Mutating a nanobody against a DUF4326 domain-containing protein

The target is a DUF4326 domain-containing protein: MPQRIQRKRTKGWRMPEGAVYVGRPTKWGNPWQVGPAMSPAGAVWRYNDAALGRLGRFAYGVPDVATIRAELAGRDLACWCPLGRPCHADVLLELANGGDPQ

The starting nanobody, numbered sequentially along its chain, is: QVQLQESGGGLVQAGGSLRLSCAASGYISKLNTNAWYRQAPGKEREFVAAILSKDEEEYADSVKGRFTISRDNAKNTVYLQMNSLKPEDTAVYYCAASRLRRLFILDYWGQGTQVTVSS

The two are predicted to dock like this:
């Protein structure tokens, strides 16, 4: 099952084979940066809405679901965010790999 | 399999308060995230608030500090307490929910309830 991976700055860490880095400045990066006026959850939900087409013209730079599925399905996704903190990579995993409702 | 029904909308003066409810029926043991969205005339539907599996609450910046999402699992009902209402909060409010094991894909949506805030 595809998983979210925390990219690390520690000596010796390297990207696992087949994983995709989805942080900035790649096209997968979240344009809504966390800061004093933007919580991690706030940034993630905006990313989700943009990818699902709910933001119209304000979704500049966020790939649509079709692109996410085509390029990221089955791939582990890496970003800098600590595991357990909300991250746009969670959105990408869910949109890329969403199963049939049963 | 899951039906969501909003209630509690209405007309309120600016500065006032309103509490929306979202009652769930059907296969409700399979829900994970509950969320509120809103859509003003001529605008796209936008995120308002969510409550996740560990009761983590998340808010749009425009409502943070004024709105509170909560969940009563015994009643299968999600609430949105809206305080310090502004005319800009006028919209149809929708509740939504995800299936188990989903956080962000919202599988079920209610029909919406109108909130109108007059100046």
């Amino acid at each position: 099952m595809p998983q979210r991976i925390q990219r690390k700055r520690t000596k010796g860490w390297r990207m696992p084979e087949g994983a995709v880095y989805v942080g900035r400045p790649t096209k997968w990066g979240n344009p809504w940066q966390v800061g004093p006026a933007m919580s991690p959850a706030g940034a993630v939900w905006r990313y989700n809405d943009a990818a699902l087409g709910r933001l119209g013209r304000f979704a500049y730079g966020v790939p649509d679901v079709a692109t996410i599925r085509a390029e990221l399905a089955g791939r582990d996704l890496a970003c800098w965010c600590p595991l357990g903190r909300p991250c746009h990579a969670d959105v990408l995993l869910e949109l890329a790999n969403g199963g049939d409702p049963q | 399999q899951v039906q969501l029904q909003e209630s509690g909308g209405g007309l309120v003066q600016a500065g006032g308060s309103l509490r929306l409810s979202c009652a769930a029926s059907g296969y409700i043991s399979k829900l994970n995230t509950n969320a509120w969205y809103r859509q003003a005339p001529g605008k796209e539907r936008e995120f308002v608030a969510a409550i996740l599996s560990k009761d983590e609450e998340e808010y749009a910046d425009s409502v943070k500090g004024r709105f509170t999402i909560s969940r009563d699992n015994a009643k299968n009902t999600v609430y949105l307490q809206m305080n310090s209402l502004k005319p800009e909060d006028t919209a149809v409010y929708y509740c939504a929910a995800s299936r188990l094991r989903r956080l962000f894909i919202l599988d079920y949506w209610g029909q919406g309830t109108q909130v109108t805030v007059s100046s």

All structures and outcomes here are computed predictions, with no measurement of binding behind them.

What happens if the nanobody takes T33L/I105K, changing CDR1 and CDR3 together?

Result: The mutant scores far below the starting design. Binder T33 originally rests against target W45, while binder I105 lies against target E94 and L95 and hydrogen-bonds to E94 through its backbone. The mutant cannot be placed reliably, so its contacts are unknown. Leucine may crowd W45, or lysine may suit the nonpolar L95 poorly; the pair does not tell us which.

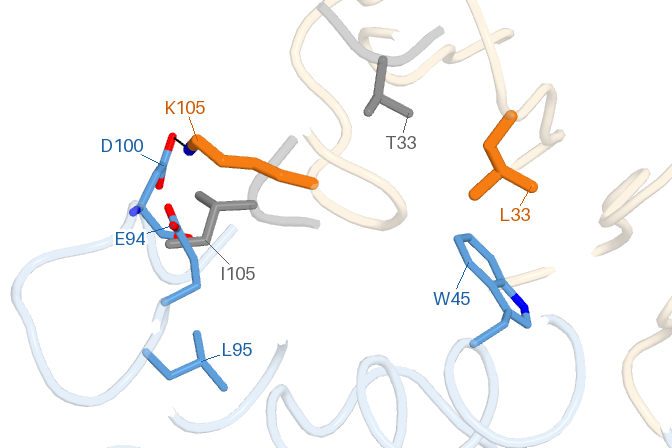
T33L/I105K near target W45, E94, L95 and D100, with old side chains gray, new ones orange and target residues blue. Dashes in these pictures mark polar contacts in a single prediction; a bond that most other predictions lack is treated as absent in the text.

How does methionine fare in place of the CDR3 phenylalanine, in F104M?

Result: The modelled interface deteriorates sharply. In the starting design, binder F104 nestles among target V44, W45, D90, V91 and E94, and forms backbone hydrogen bonds with N48 and E94. With methionine, no dependable binding mode emerges. Both residues are hydrophobic, so the site probably asks for something more, such as a broad, rigid ring.

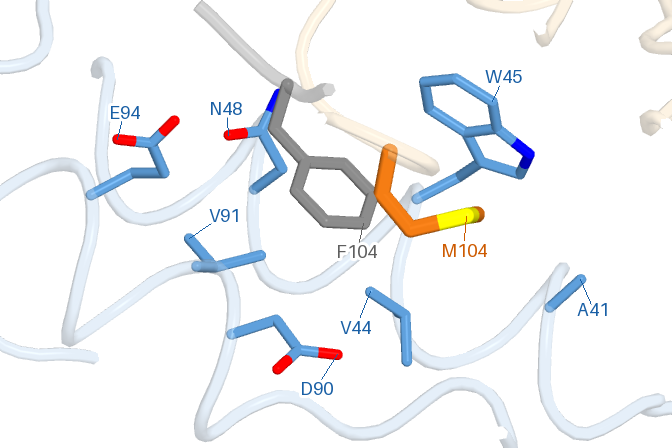
F104M among target V44, W45, N48, D90, V91 and E94.

Suppose the ring moves one place along the loop, with F104Q/I105Y?

Result: Binding is predicted to be much weaker than for the starting design, and the nanobody's position becomes uncertain. A polar amide now replaces the ring that met target V44, W45 and V91, and a bulkier tyrosine replaces the isoleucine beside target L95. Either could do harm, and the neighboring ring apparently does not make up for the missing one.

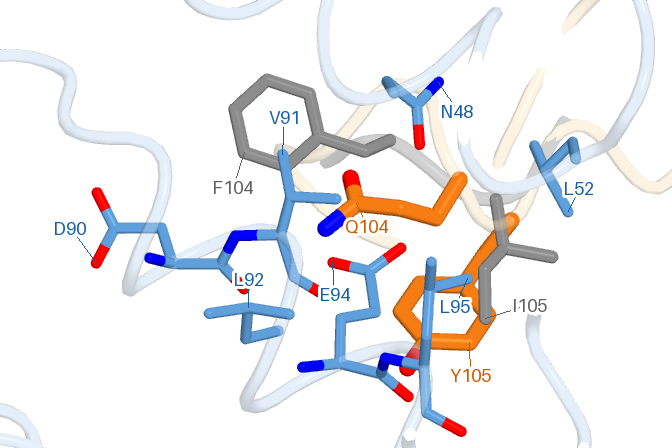
F104Q/I105Y superimposed on the earlier pose, near target N48, D90, V91, E94 and L95.

What about L106I, which swaps a CDR3 leucine for its isomer?

Result: This mutant falls far below the starting design. Binder L106 touches target W45, whereas the isoleucine version has no trustworthy placement. Size and hydrophobicity hardly differ, which points to shape: branching nearer the backbone may disturb the loop or its fit against the tryptophan.

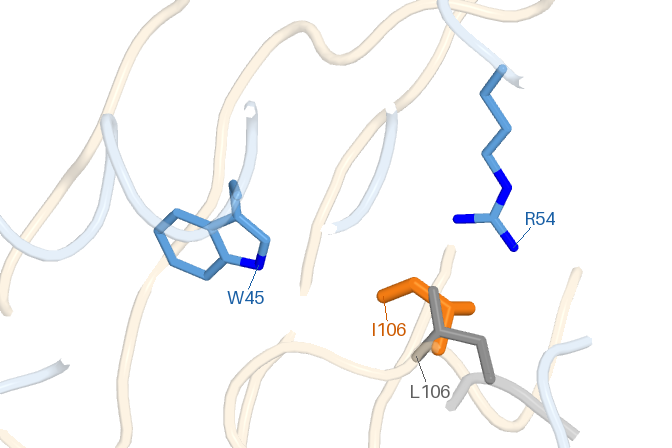
L106I beside target W45 and R54.

What if the arginine shifts within CDR3, through R102Q/F104R?

Result: Against the starting design, the modelled interface deteriorates greatly. Binder R102 originally leans on target E94, and the mutant yields no reliable contacts to compare. Although target D90 and E94 are acidic, binder position 104 also faces valines and a tryptophan, where burying a charge is probably costly. R102Q may add a penalty of its own.

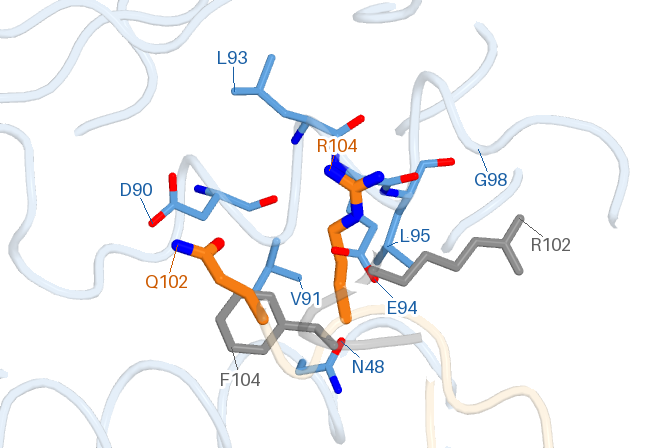
R102Q/F104R overlaid on the earlier pose, near target N48, D90, V91, E94 and G98.

How does the nanobody respond to R99F/F104Y, both in CDR3?

Result: It scores above the starting design and becomes the current lead, carrying both mutations forward. Binder Y104 keeps the phenylalanine's packing partners and its backbone hydrogen bonds to target N48 and E94. Binder R99 only grazes target D100, and F99 makes no lasting contact. Elsewhere, the salt bridge from binder D61 to target R46 disappears. Keeping the ring plausibly preserves the fit, but the contacts do not explain the gain, and neither mutation can claim it alone.

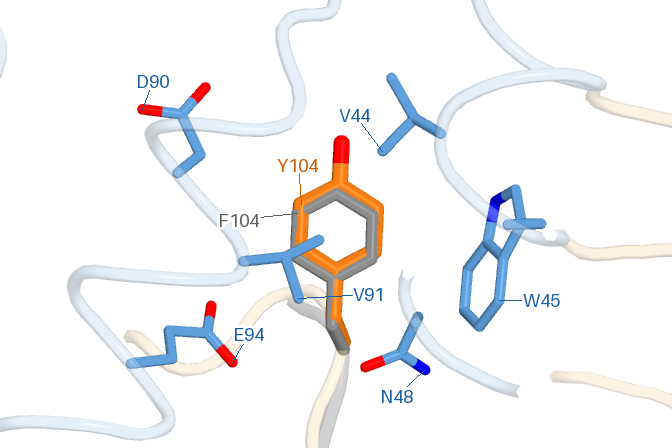
F104Y among target V44, W45, N48, D90, V91 and E94.

What follows from L52K/Y104N, which makes both CDR2 and CDR3 more polar?

Result: The mutant is predicted to bind far more weakly than the current lead, with no settled orientation. Binder L52 only brushes target W45, whereas binder Y104 is surrounded by target side chains. Shrinking that ring to asparagine seems the likelier cause, though the lysine is not tested separately.

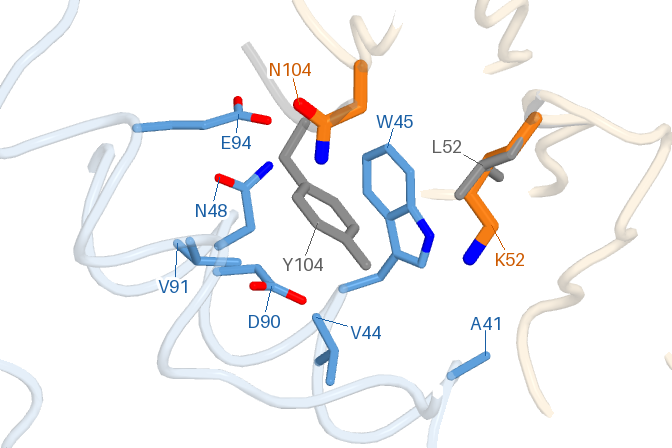
L52K/Y104N superimposed on the earlier pose, near target A41, V44, W45, N48, V91 and E94.

What does removing a charge from CDR2 do, in E58V?

Result: The mutant scores about level with the current lead and is not kept. Binder E58 touches target A41 and hydrogen-bonds to W45; valine gives up that bond and packs against both residues. Binder R102 also gains a hydrogen bond to the backbone of target D100, and binder Y104 settles against target N48. The new contacts may roughly repay the lost bond.

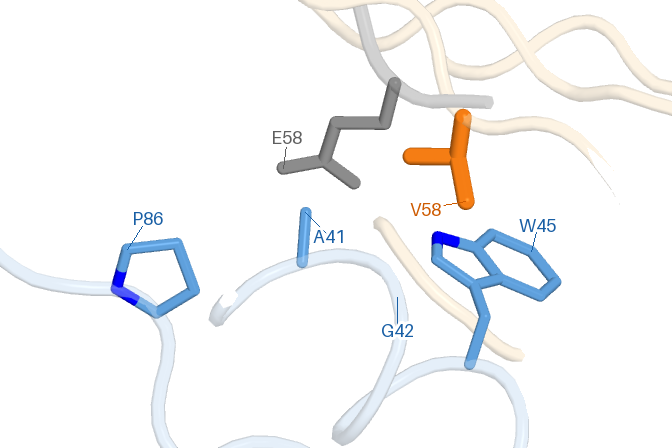
E58V near target A41, G42, W45 and P86.

And if leucine takes the place of the CDR3 tyrosine, in Y104L?

Result: Predicted binding is far weaker than for the current lead. The tyrosine reaches from target V44 and W45 across to D90, V91 and E94, while leucine gives no credible complex. As with methionine, this single mutation suggests that an aliphatic chain cannot stand in for the flat ring.

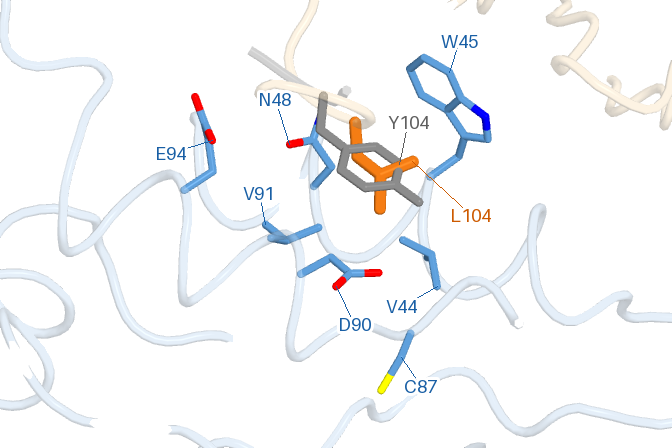
Y104L among target V44, W45, N48, D90, V91 and E94.

What do we expect from T33Y/E58G, which enlarges a side chain in CDR1 and removes one in CDR2?

Result: The mutant scores far below the current lead and has no well-defined position. Both original residues meet target W45, T33 by packing and E58 by a hydrogen bond. Valine at 58 gives up that bond harmlessly, so crowding by tyrosine, or the lost packing and added flexibility of glycine, is a more plausible reason.

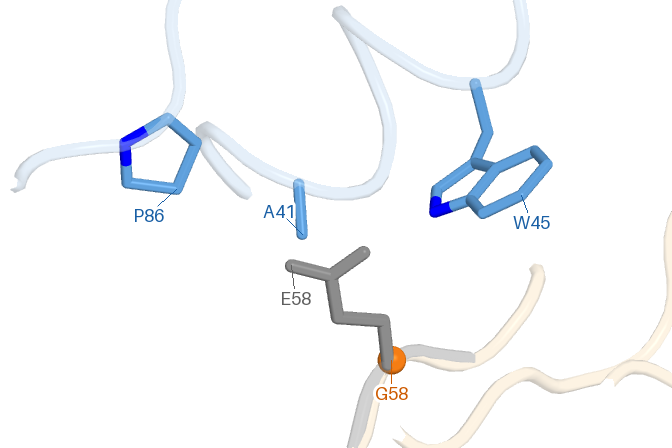
E58G overlaid on the earlier pose, near target A41, W45 and P86.

Where does A50S/L106P take us, with a hydroxyl in CDR2 and a proline in CDR3?

Result: The modelled interface deteriorates severely. In the current lead, binder A50 sits against target W45 and binder L106 just skims it; the mutant's contacts cannot be trusted. Serine may be less comfortable against the indole ring, and proline may distort the loop that presents binder Y104.

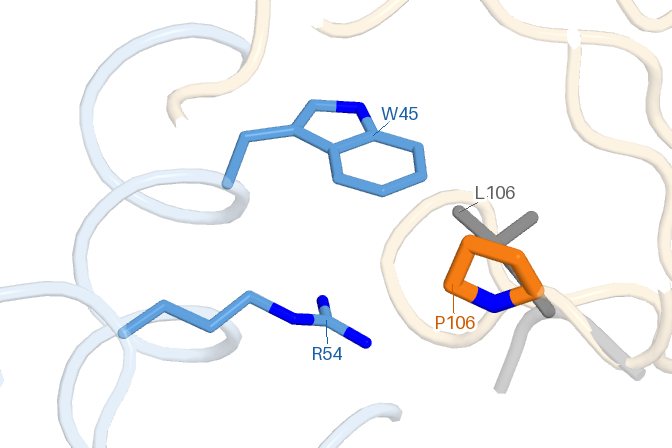
L106P superimposed on the earlier pose, beside target W45 and R54.

How about L103Y/D107S, on either side of binder Y104?

Result: Much weaker binding is predicted than for the current lead, and no reliable arrangement is found. Binder L103 contributes a backbone hydrogen bond to target E94, and binder D107 has no persistent partner on the target. These contacts do not explain the loss, though a change in loop shape is possible.

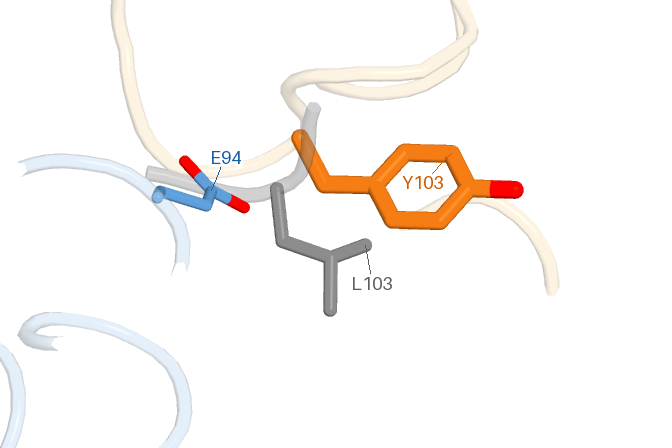
L103Y overlaid on the earlier pose, beside target E94.

What comes of E58W/Y104H, with a large ring in CDR2 and a smaller one in CDR3?

Result: The mutant scores far below the current lead, and its placement is uncertain. Tryptophan may be too bulky where binder E58 meets target A41 and W45. Histidine is aromatic, but it is smaller and more polar than binder Y104 and may fit poorly among target V44, W45 and V91. The two effects cannot be separated.

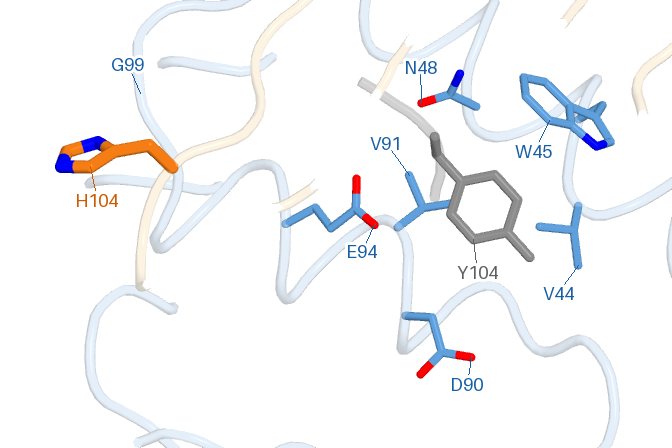
Y104H superimposed on the earlier pose, among target V44, W45, N48, D90, V91 and E94.

What does an extra arginine in CDR3 do, in L103R?

Result: The modelled interface improves greatly, and this mutant becomes the current lead. Binder R103 retains the backbone hydrogen bond to target E94 and adds a salt bridge to target D90. Binder Y104 also gains packing against target N48, as does binder D107 against target P101. The mutation stands alone, so the credit is its own, and the likely reason is a long, positive side chain reaching an acid that leucine cannot pair with.

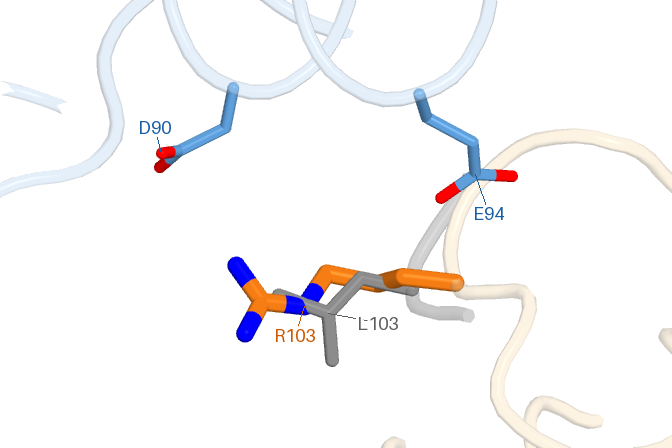
L103R beside target D90 and E94.

What of a negative charge further along CDR3, with I105E?

Result: The mutant scores far below the current lead. Binder I105 lies against target E94 and L95, and with glutamate the complex loses any dependable geometry. The new carboxylate would probably be repelled by E94 while making a poor partner for the hydrophobic L95.

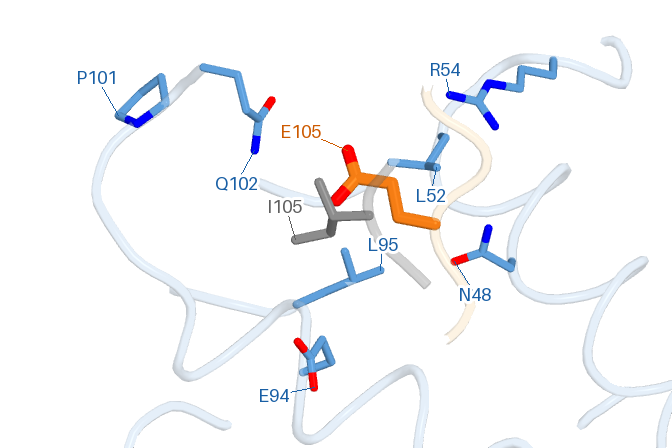
I105E near target N48, L52, R54, E94 and L95.

How does E58H/F99Y fare, with histidine in CDR2 and an added hydroxyl in CDR3?

Result: The mutant is predicted to bind more tightly than the current lead and replaces it. Like the glutamate, binder H58 touches target A41 and hydrogen-bonds to W45, but it also packs against W45 and P86. Binder F99 by now rests against target Q102, whereas Y99 has no stable contact. Binder T33 loses its contact with target W45, binder R102 its hydrogen bond to the backbone of target G99, and binder Y104 its packing against target N48. Histidine's combination of packing and hydrogen bonding is a plausible source of the gain, but F99Y may share in it.

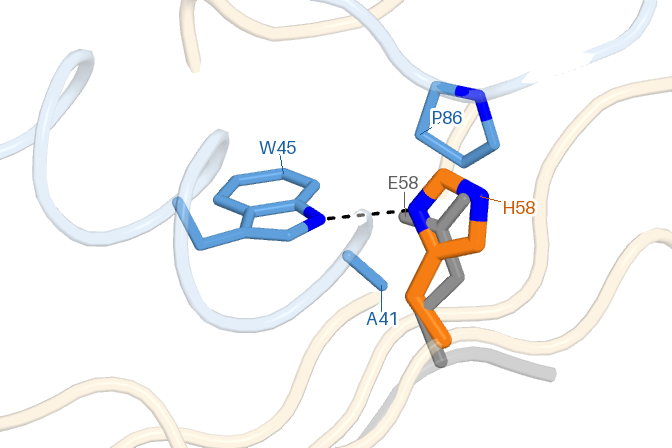
E58H near target A41, W45 and P86.

This mutant is the best design overall. It differs from the start by E58H/R99Y/L103R/F104Y, scores far above it, and has a confidently predicted interface. Its sequence is: QVQLQESGGGLVQAGGSLRLSCAASGYISKLNTNAWYRQAPGKEREFVAAILSKDEEHYADSVKGRFTISRDNAKNTVYLQMNSLKPEDTAVYYCAASYLRRRYILDYWGQGTQVTVSS

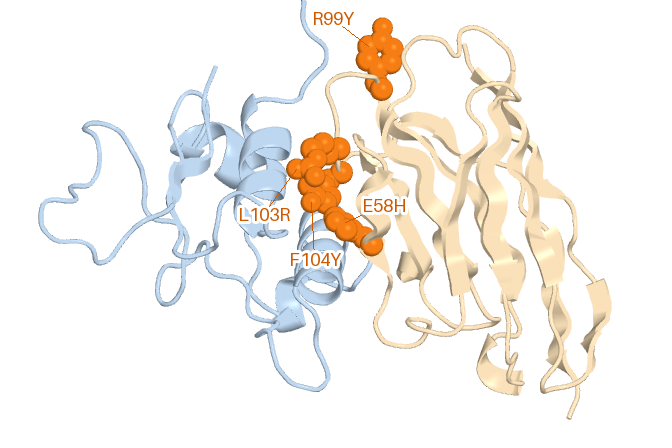
The whole final complex, with the target pale blue, the nanobody pale orange and the side chains that differ from the start as orange spheres.

What, then, does this target want from a binder? The predictions favor a CDR3 with tyrosine or phenylalanine at 104, set among target V44, W45, D90 and V91 and held by backbone hydrogen bonds to N48 and E94. Around that ring they favor arginine at 103 to pair with target D90, and isoleucine at 105 against target E94 and L95. In the final model, binder R102 adds a salt bridge to target D100.

Target W45 is the other focus, met by binder F47, A50 and H58. At 58 the predictions favor a medium-sized side chain: glutamate and valine do about equally well, and the best design has histidine. The framework completes the modelled interface, with binder Y37 on target D49, binder D61 on target M38 and S39, and binder W109 on target R54.

The predictions argue most clearly against methionine or leucine at binder position 104, glutamate at 105 and isoleucine at 106, each very costly by itself. Less certainly, since they appear only in paired mutations, they disfavor amides, arginine or histidine at 104, lysine or tyrosine at 105, proline at 106, extra bulk at 33, and glycine or tryptophan at 58.